# A nanobody against the loops of a pentapeptide repeat protein

The surface covered by this nanobody was a patch of loops on a pentapeptide repeat-containing protein from Spirosoma, where hydrophobic side chains lay among polar and charged ones. The complexes were all modeled, and the binding outcomes were predictions drawn from them, not measurements.

Target: MHTFYLQTCDGDLIAEVSIAENSLTMAVQQAIDNNIDLSDADFQGKNLDSLLAAGAQLNRANFSQSSLVGADFSGAQLKDTSFAYADLTGAIFSNSSLNLLTDFTGSIMMNTIYETG

Starting nanobody: QVQLQESGGGLVQAGDSLRLSCTTSGSLSSLNSVGWFRQAPGEEREFGASINNDGIQIYADSVKGRFTISRDNAKNTVYLQMNSLKAEDTAVYYCAAVRRSRSGYRSRTIYWGQGTQVTVSS

Structure prediction before any mutation:
């Protein structure tokens, strides 16, 4: 069993996730599947390729400098969320909630789908 | 302190086009993103569109395909081209800009313009 501690950018615990896989992506997917609010979550610099985050609550989350190749954020809440310098190759943002404060500075946007909802 | 000045609002008929301008008092390139919000009477201010320094454009669903945001760094101006206007586009349109510190996403300042009225009659 591997235990993942999902925390806010201030270090407050959001959730403790124990799974058989040694995969942060799978731990985050389980949290999302259990409707855990990941607003303000700190994922800076993490590898979250292929993350299935459809409908996820991720407002103000920090994905700066993360790898999110092929991640699915369809319908996600992403207001004030940072993707600065993230690899968003092939990521999907269809119908997601974005705003002026959602930060894509320096991100890699190759084949990224960003039709908003 | 950044000043944002909107222009180009007015009264138009449904189906018409209108172009809004937002001129910044300093270098536009010093702002991470510039965009437009709108507020109809009795409603909360809602996001319309934004463009960042990398040219990445974000649009709300209600305006996608009809509105186009662009920037001209030499004129320190961001434009909102509004085509196929509908009565429901009637609102005060506010320019807004974000400056972020280099220390991260949580350190930012938001600047607002005073707004320009757009009225679409049928």
């Amino acid at each position: 069993m591997h235990t993942f501690y999902l925390q806010t950018c201030d270090g407050d615990l959001i959730a403790e996730v124990s799974i058989a896989e040694n995969s942060l992506t799978m731990a985050v997917q389980q949290a999302i599947d259990n409707n855990i609010d990941l607003s303000d979550a700190d994922f800076q610099g993490k590898n979250l390729d292929s993350l299935l985050a459809a409908g996820a609550q991720l407002n103000r989350a920090n994905f700066s400098q993360s790898s999110l190749v092929g991640a699915d954020f369809s319908g996600a809440q992403l207001k004030d969320t940072s993707f600065a310098y993230a690899d968003l190759t092939g990521a999907i943002f269809s119908n997601s909630s974005l705003n002026l404060l959602t930060d894509f500075t320096g991100s890699i946007m190759m084949n990224t789908i960003y039709e908003t909802g | 302190q950044v000043q944002l000045q909107e222009s180009g609002g007015g009264l138009v008929q449904a189906g018409d086009s209108l172009r809004l301008s937002c001129t910044t008092s300093g270098s536009l390139s010093s702002l991470n993103s510039v965009g437009w919000f709108r507020q109809a009477p009795g409603e909360e201010r809602e996001f319309g569109a934004s463009i960042n320094n990398d040219g990445i454009q974000i649009y709300a669903d209600s305006v996608k395909g009809r509105f186009t945001i662009s920037r001209d760094n030499a004129k320190n101006t961001v434009y909102l081209q509004m085509n196929s206007l509908k009565a429901e586009d009637t609102a005060v349109y506010y320019c807004a800009a974000v400056r972020r510190s280099r220390s991260g996403y949580r350190s930012r300042t938001i600047y607002w313009g005073q707004g320009t009225q757009v009225t679409v009659s049928s």

Numbering ran sequentially along each chain, with no antibody scheme. At the start, the nanobody's framework, CDR2 and CDR3 gathered around the target's Leu100 and Leu101, while CDR2 also covered its Phe104 and Met109. Each candidate was made from, and compared with, the best design so far, called the template.

## The rim and the leucine patch

The first candidate, Ser33 to Thr in CDR1 with Tyr59 to His in CDR2, was expected to be a weaker binder. Thr33 sat more closely against the target's Leu100, and His59, like the tyrosine, only brushed its Thr116. These contacts did not explain the loss.

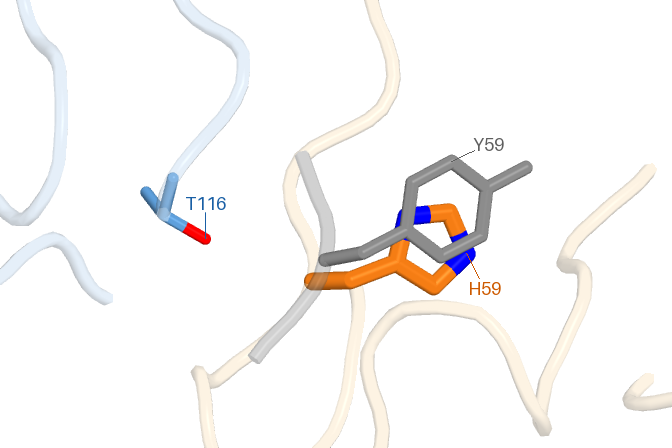
Tyr59 to His beside the target's Thr116, with the old side chain gray, the new one orange and target residues blue. Each close-up shows one of several predicted models, with close polar atoms joined by dashes; some don't hold up in repeat predictions, and the text doesn't count them.

Ile58 to Thr and Tyr59 to Ser in CDR2, with Arg100 to Val in CDR3, greatly reduced predicted binding. Ile58 had lain against the target's Leu98 and Phe104, and Arg100 had formed a salt bridge with its Asp103. No reliable complex emerged to show which change mattered.

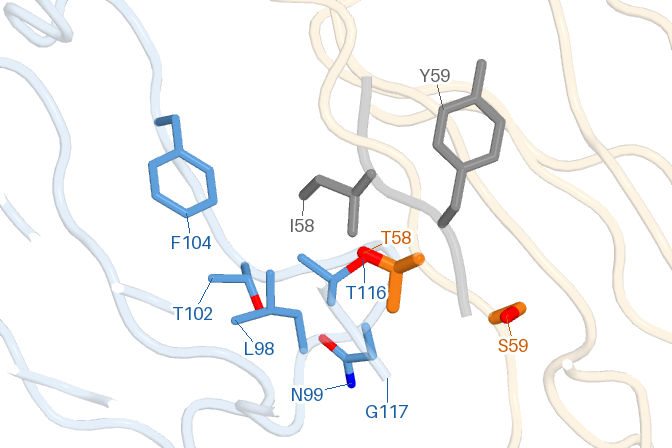
Ile58 to Thr and Tyr59 to Ser near the target's Leu98, Phe104 and Thr116.

Val98 to Ala, Arg108 to Ala and Ile110 to Tyr, all in CDR3, were predicted to be very damaging. The original residues all touched the target's Leu101, and Arg108 paired with its Asp80. The cover over that leucine may have been disrupted, though the candidate could not be placed with confidence.

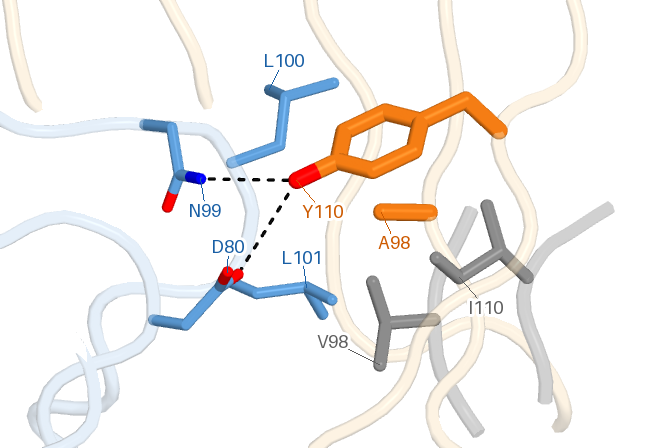
Val98 to Ala and Ile110 to Tyr around the target's Leu100 and Leu101.

## Around the target's Phe104 and Leu101

With Ser33 to Ala in CDR1 and Ile56 to Val in CDR2, predicted affinity was higher. Ala33 stayed marginal, while Val56 kept the target's Phe104 and Met109 and added its Tyr114. The binder's Lys64 also gained a salt bridge to the target's Glu115, so CDR2 may have settled differently. This became the template.

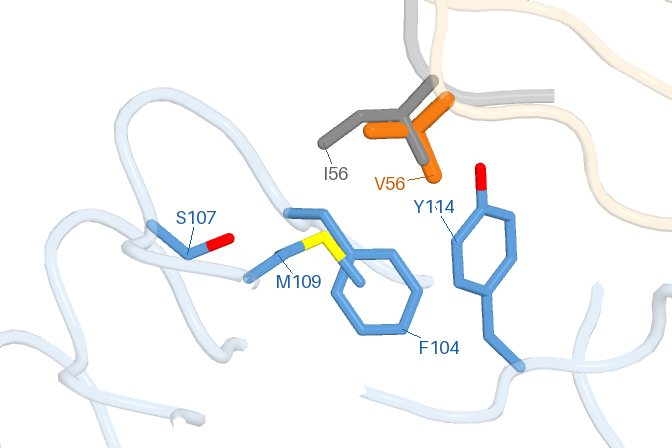
Ile56 to Val among the target's Phe104, Met109 and Tyr114.

Asn32 to Asp in CDR1 and Arg100 to Phe in CDR3 improved predicted binding. Asp32 came just within reach of the target's Thr105. Phe100 gave up the arginine's salt bridge and backbone hydrogen bond, lying instead against the target's Leu101 and Asp103. A ring beside a leucine plausibly repaid those losses, and both mutations were carried forward.

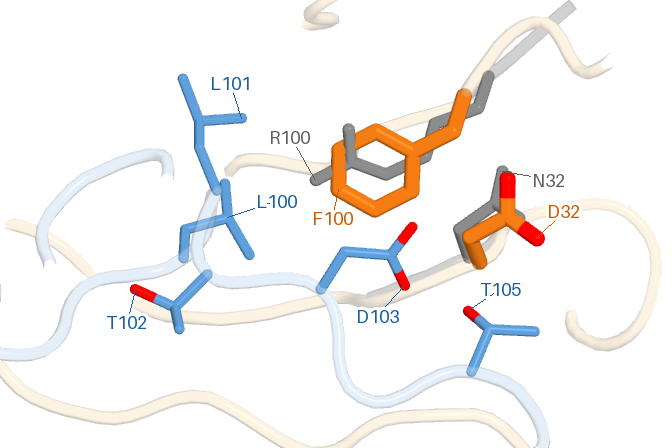
Arg100 to Phe and Asn32 to Asp near the target's Leu101, Asp103 and Thr105.

Ala33 to Pro in CDR1 with Arg108 to Trp in CDR3 was predicted to destabilize the complex severely. Tryptophan could not preserve the salt bridge to the target's Asp80, and proline may have strained CDR1, but there was no dependable model in which to check.

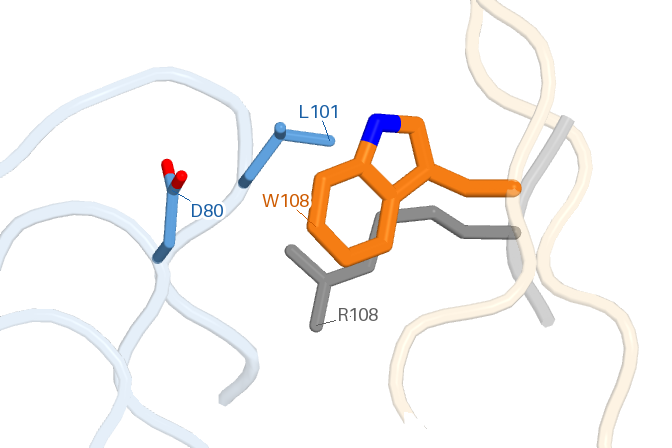
Arg108 to Trp beside the target's Asp80 and Leu101.

Ile58 to Ala in CDR2, with Arg102 to Pro and Arg108 to Tyr in CDR3, was predicted to be advantageous. Ala58 kept the target's Leu98 and exchanged its Phe104 for Asn99. Tyr108 stayed on the target's Leu101 without the salt bridge, and position 102 remained peripheral. The binder's Asp54 traded a hydrogen bond to the target's Gly106 for one to Tyr114, and its Gln57 paired backbone to backbone with the target's Glu115. The smaller alanine may have let CDR2 reseat, although no mutation was tested alone. All three entered the template.

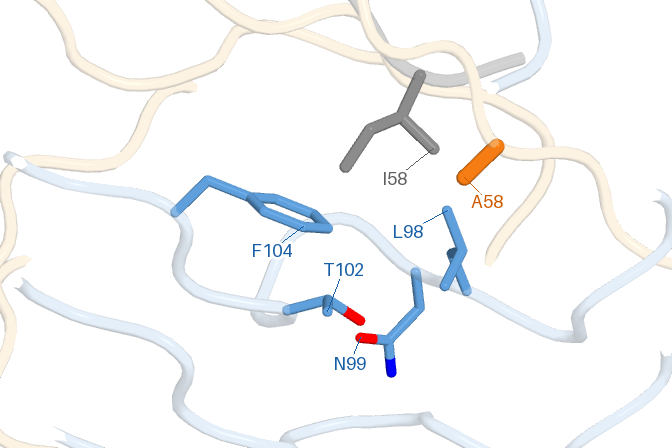
Ile58 to Ala near the target's Leu98, Asn99 and Phe104.

## CDR2 and its neighbors

Asp32 to Tyr in CDR1 and Ser50 to Phe in CDR2 gave a much lower predicted affinity. Tyr32 hydrogen-bonded to the backbone of the target's Phe104, and Phe50 spread from its Leu100 onto Leu98 and Asn99. However, the binder's Phe47, Val56 and Ala58 each lost a contact, suggesting that the added bulk displaced them.

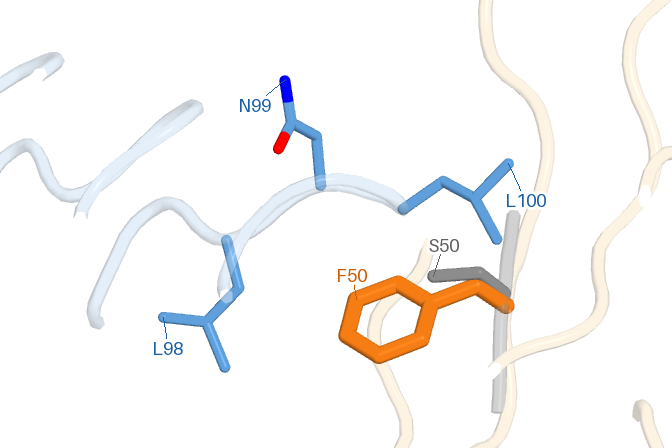
Ser50 to Phe against the target's Leu98, Asn99 and Leu100.

Predicted binding also fell sharply with Ser50 to Arg and Asp54 to Ser in CDR2 plus Ala96 to Pro in CDR3. Arg50 hydrogen-bonded to the target's backbone at Asn99 and Thr102, and Pro96 pressed on its Leu100. Yet Ser54 left the target's Met109 and Ala58 left its Asn99, which again hinted at crowding around position 50.

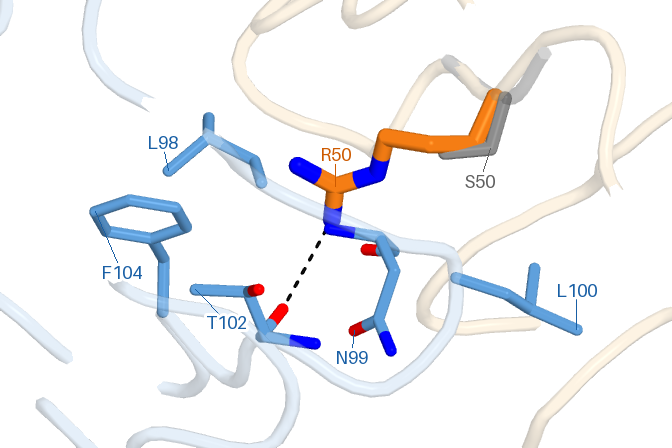
Ser50 to Arg near the target's Asn99, Leu100 and Thr102.

A candidate with Asp54 to Arg and Tyr59 to Asp in CDR2 and Tyr108 to Thr in CDR3 was expected to be a far weaker binder. Arg54 added a hydrogen bond to the backbone of the target's Ser107, and position 59 stayed marginal. The short Thr108 hardly reached the target's Leu101, and Gln57 lost its backbone pairing, either of which could have contributed.

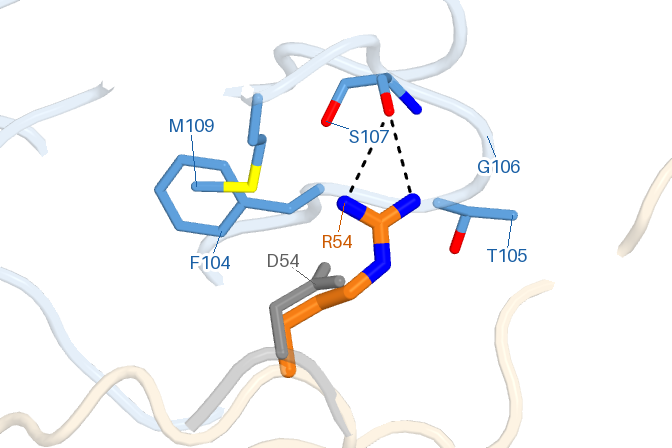
Asp54 to Arg near the target's Ser107 and Met109.

## CDR2 and the CDR3 edge by the target's Arg60

Gly55 to Ser in CDR2 with Arg106 to Ser in CDR3 was predicted to be highly damaging. Removing Arg106 should have eased a like-charge encounter with the target's Arg60, but no credible complex formed. Gly55, which skimmed the target's Tyr114 to Thr116, may have supplied a backbone shape that serine resisted.

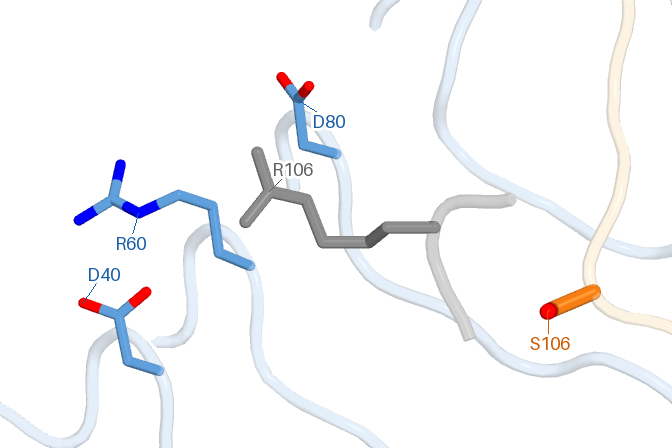
Arg106 to Ser, laid onto the template's pose, near the target's Asp40, Arg60 and Asp80.

Val56 to Ile in CDR2 and Tyr105 to Asp in CDR3 left predicted binding essentially unchanged, so the template stayed. Ile56 had the same partners as valine. Asp105 abandoned the tyrosine's contacts with the target's Cys9, Arg60, Asn62 and Ser82, and Gln57 lost its backbone pairing. Arg106 perhaps compensated by hydrogen-bonding to the backbone of the target's Arg60 and escaping its charge.

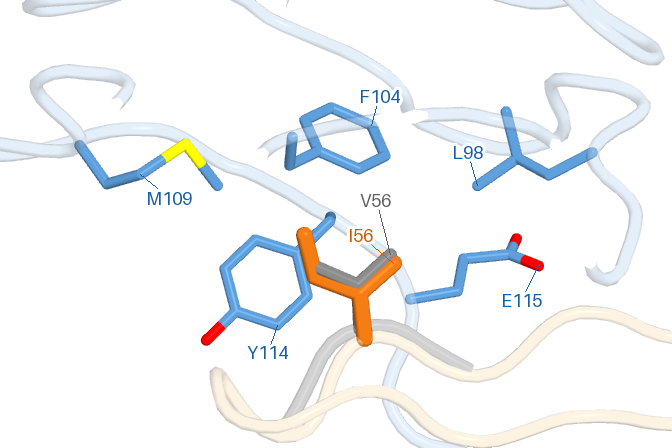
Val56 to Ile beside the target's Phe104, Met109 and Tyr114.

Ser50 to Leu and Val56 to Met in CDR2, with Arg106 to Trp in CDR3, were predicted to destabilize the complex strongly. They reached further, adding the target's Asn99, Phe93 and Asn62, respectively. Meanwhile, the framework's Phe47 came away from the target's Asn99 and Leu100, again consistent with too much bulk at position 50.

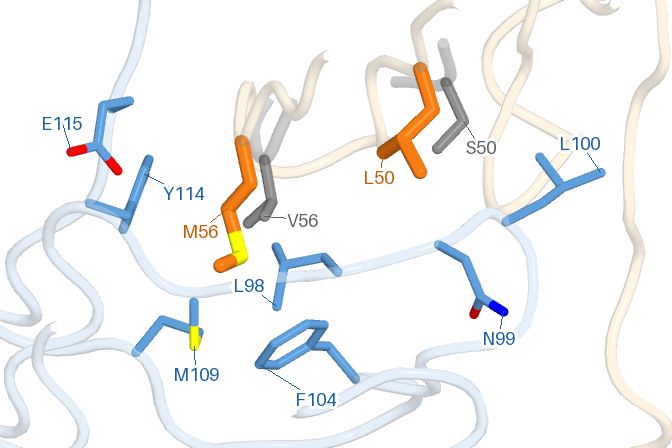
Val56 to Met and Ser50 to Leu near the target's Asn99, Leu100 and Phe104.

For Asn52 to Gly in CDR2 with Arg106 to Gln in CDR3, predicted affinity was far lower. Asn52 had only grazed the target's Phe104, and Arg106 had leaned on its Arg60. With no trustworthy model, the cause remained open.

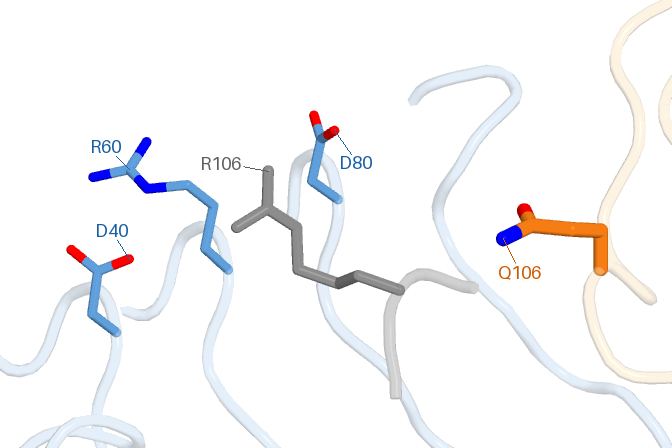
Arg106 to Gln, laid onto the template's pose, near the target's Asp40, Arg60 and Asp80.

## The target's tail and the CDR1 and CDR3 flank

Asp32 to Leu in CDR1, with Gln57 to Tyr and Ala58 to Thr in CDR2, greatly reduced predicted binding. Gln57 had held the target's tail from Glu115 to Gly117, and Ala58 had rested on its Leu98 and Asn99. Changing both may have unseated CDR2, though the model was too uncertain to tell.

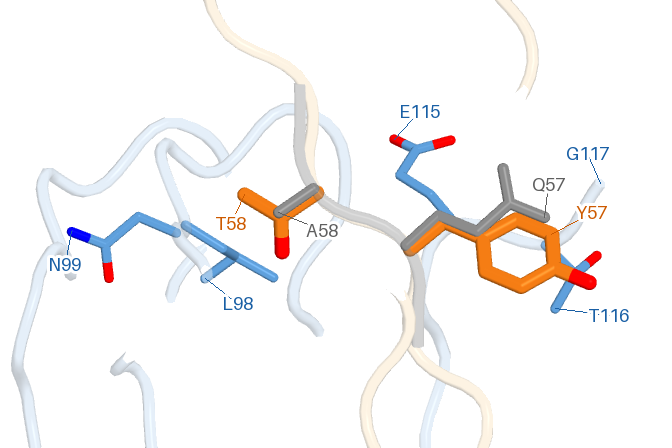
Gln57 to Tyr and Ala58 to Thr, laid onto the template's pose, near the target's Leu98, Asn99 and Glu115 to Gly117.

Val34 to Phe in CDR1 and Phe100 to Val in CDR3 produced what was expected to be a much weaker binder. Position 34 still scarcely met the target's Leu100. Val100 kept the target's Asp103 but lost its Leu101, suggesting that valine was too short.

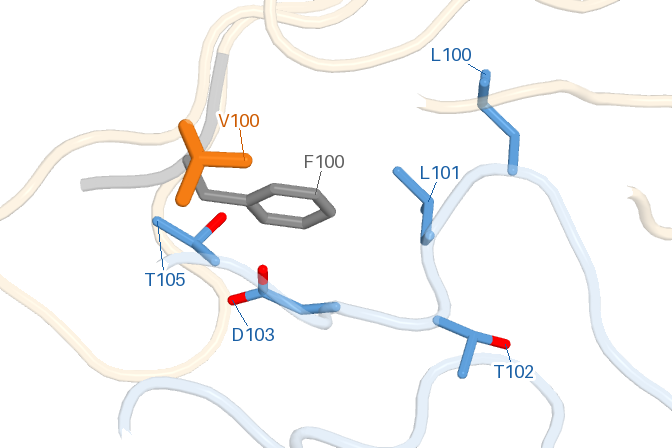
Phe100 to Val beside the target's Leu101 and Asp103.

Tyr59 to Ser in CDR2 with Pro102 to Arg in CDR3 was predicted to be tolerated, with no clear gain. Before and after, these positions only brushed the target's Leu98 and Tyr85, respectively, which probably left little to lose. The template was kept.

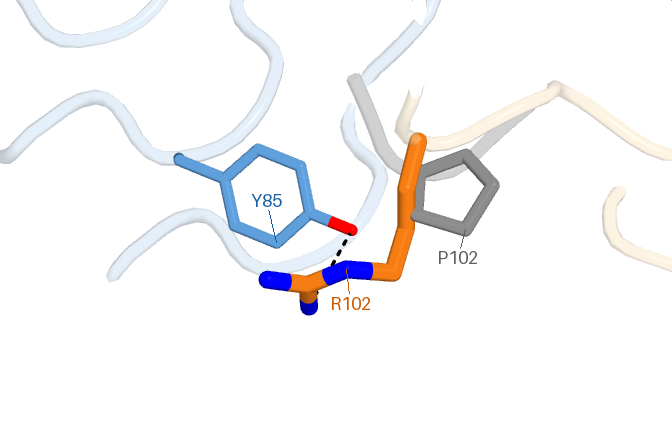
Pro102 to Arg beside the target's Tyr85.

## What the target wanted

The best design carried Asp32, Ala33, Val56, Ala58, Phe100, Pro102 and Tyr108. Its interface was confidently modeled, and it was expected to be a far stronger binder than the start.

Final nanobody: QVQLQESGGGLVQAGDSLRLSCTTSGSLSSLDAVGWFRQAPGEEREFGASINNDGVQAYADSVKGRFTISRDNAKNTVYLQMNSLKAEDTAVYYCAAVRFSPSGYRSYTIYWGQGTQVTVSS

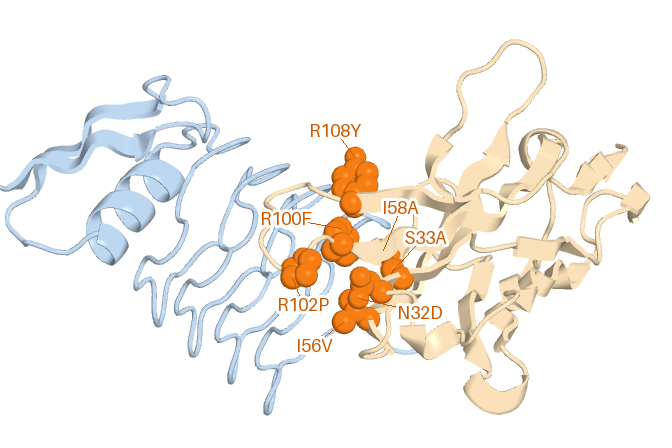
The final complex, with the target pale blue, the binder pale orange and side chains that differ from the start as orange spheres.

The predictions favored hydrophobic cover for the target's Leu100 and Leu101, supplied by the binder's Phe37, Phe47, Val98 and Ile110, with aromatic rings at 100 and 108. The original salt bridges from those two positions were dispensable.

In CDR2, they favored small residues at 50 and 58, valine or isoleucine at 56 against the target's Phe104, Met109 and Tyr114, and Asp54 and Gln57 along its tail. The binder's positions 59, 102 and 105 could change in some combinations.

The predictions argued against bulk at 50, threonine at 58, valine at 100 and replacing Arg106, although each was seen only alongside other mutations. Extra contacts were best distrusted when they cost neighboring residues their hold on the target.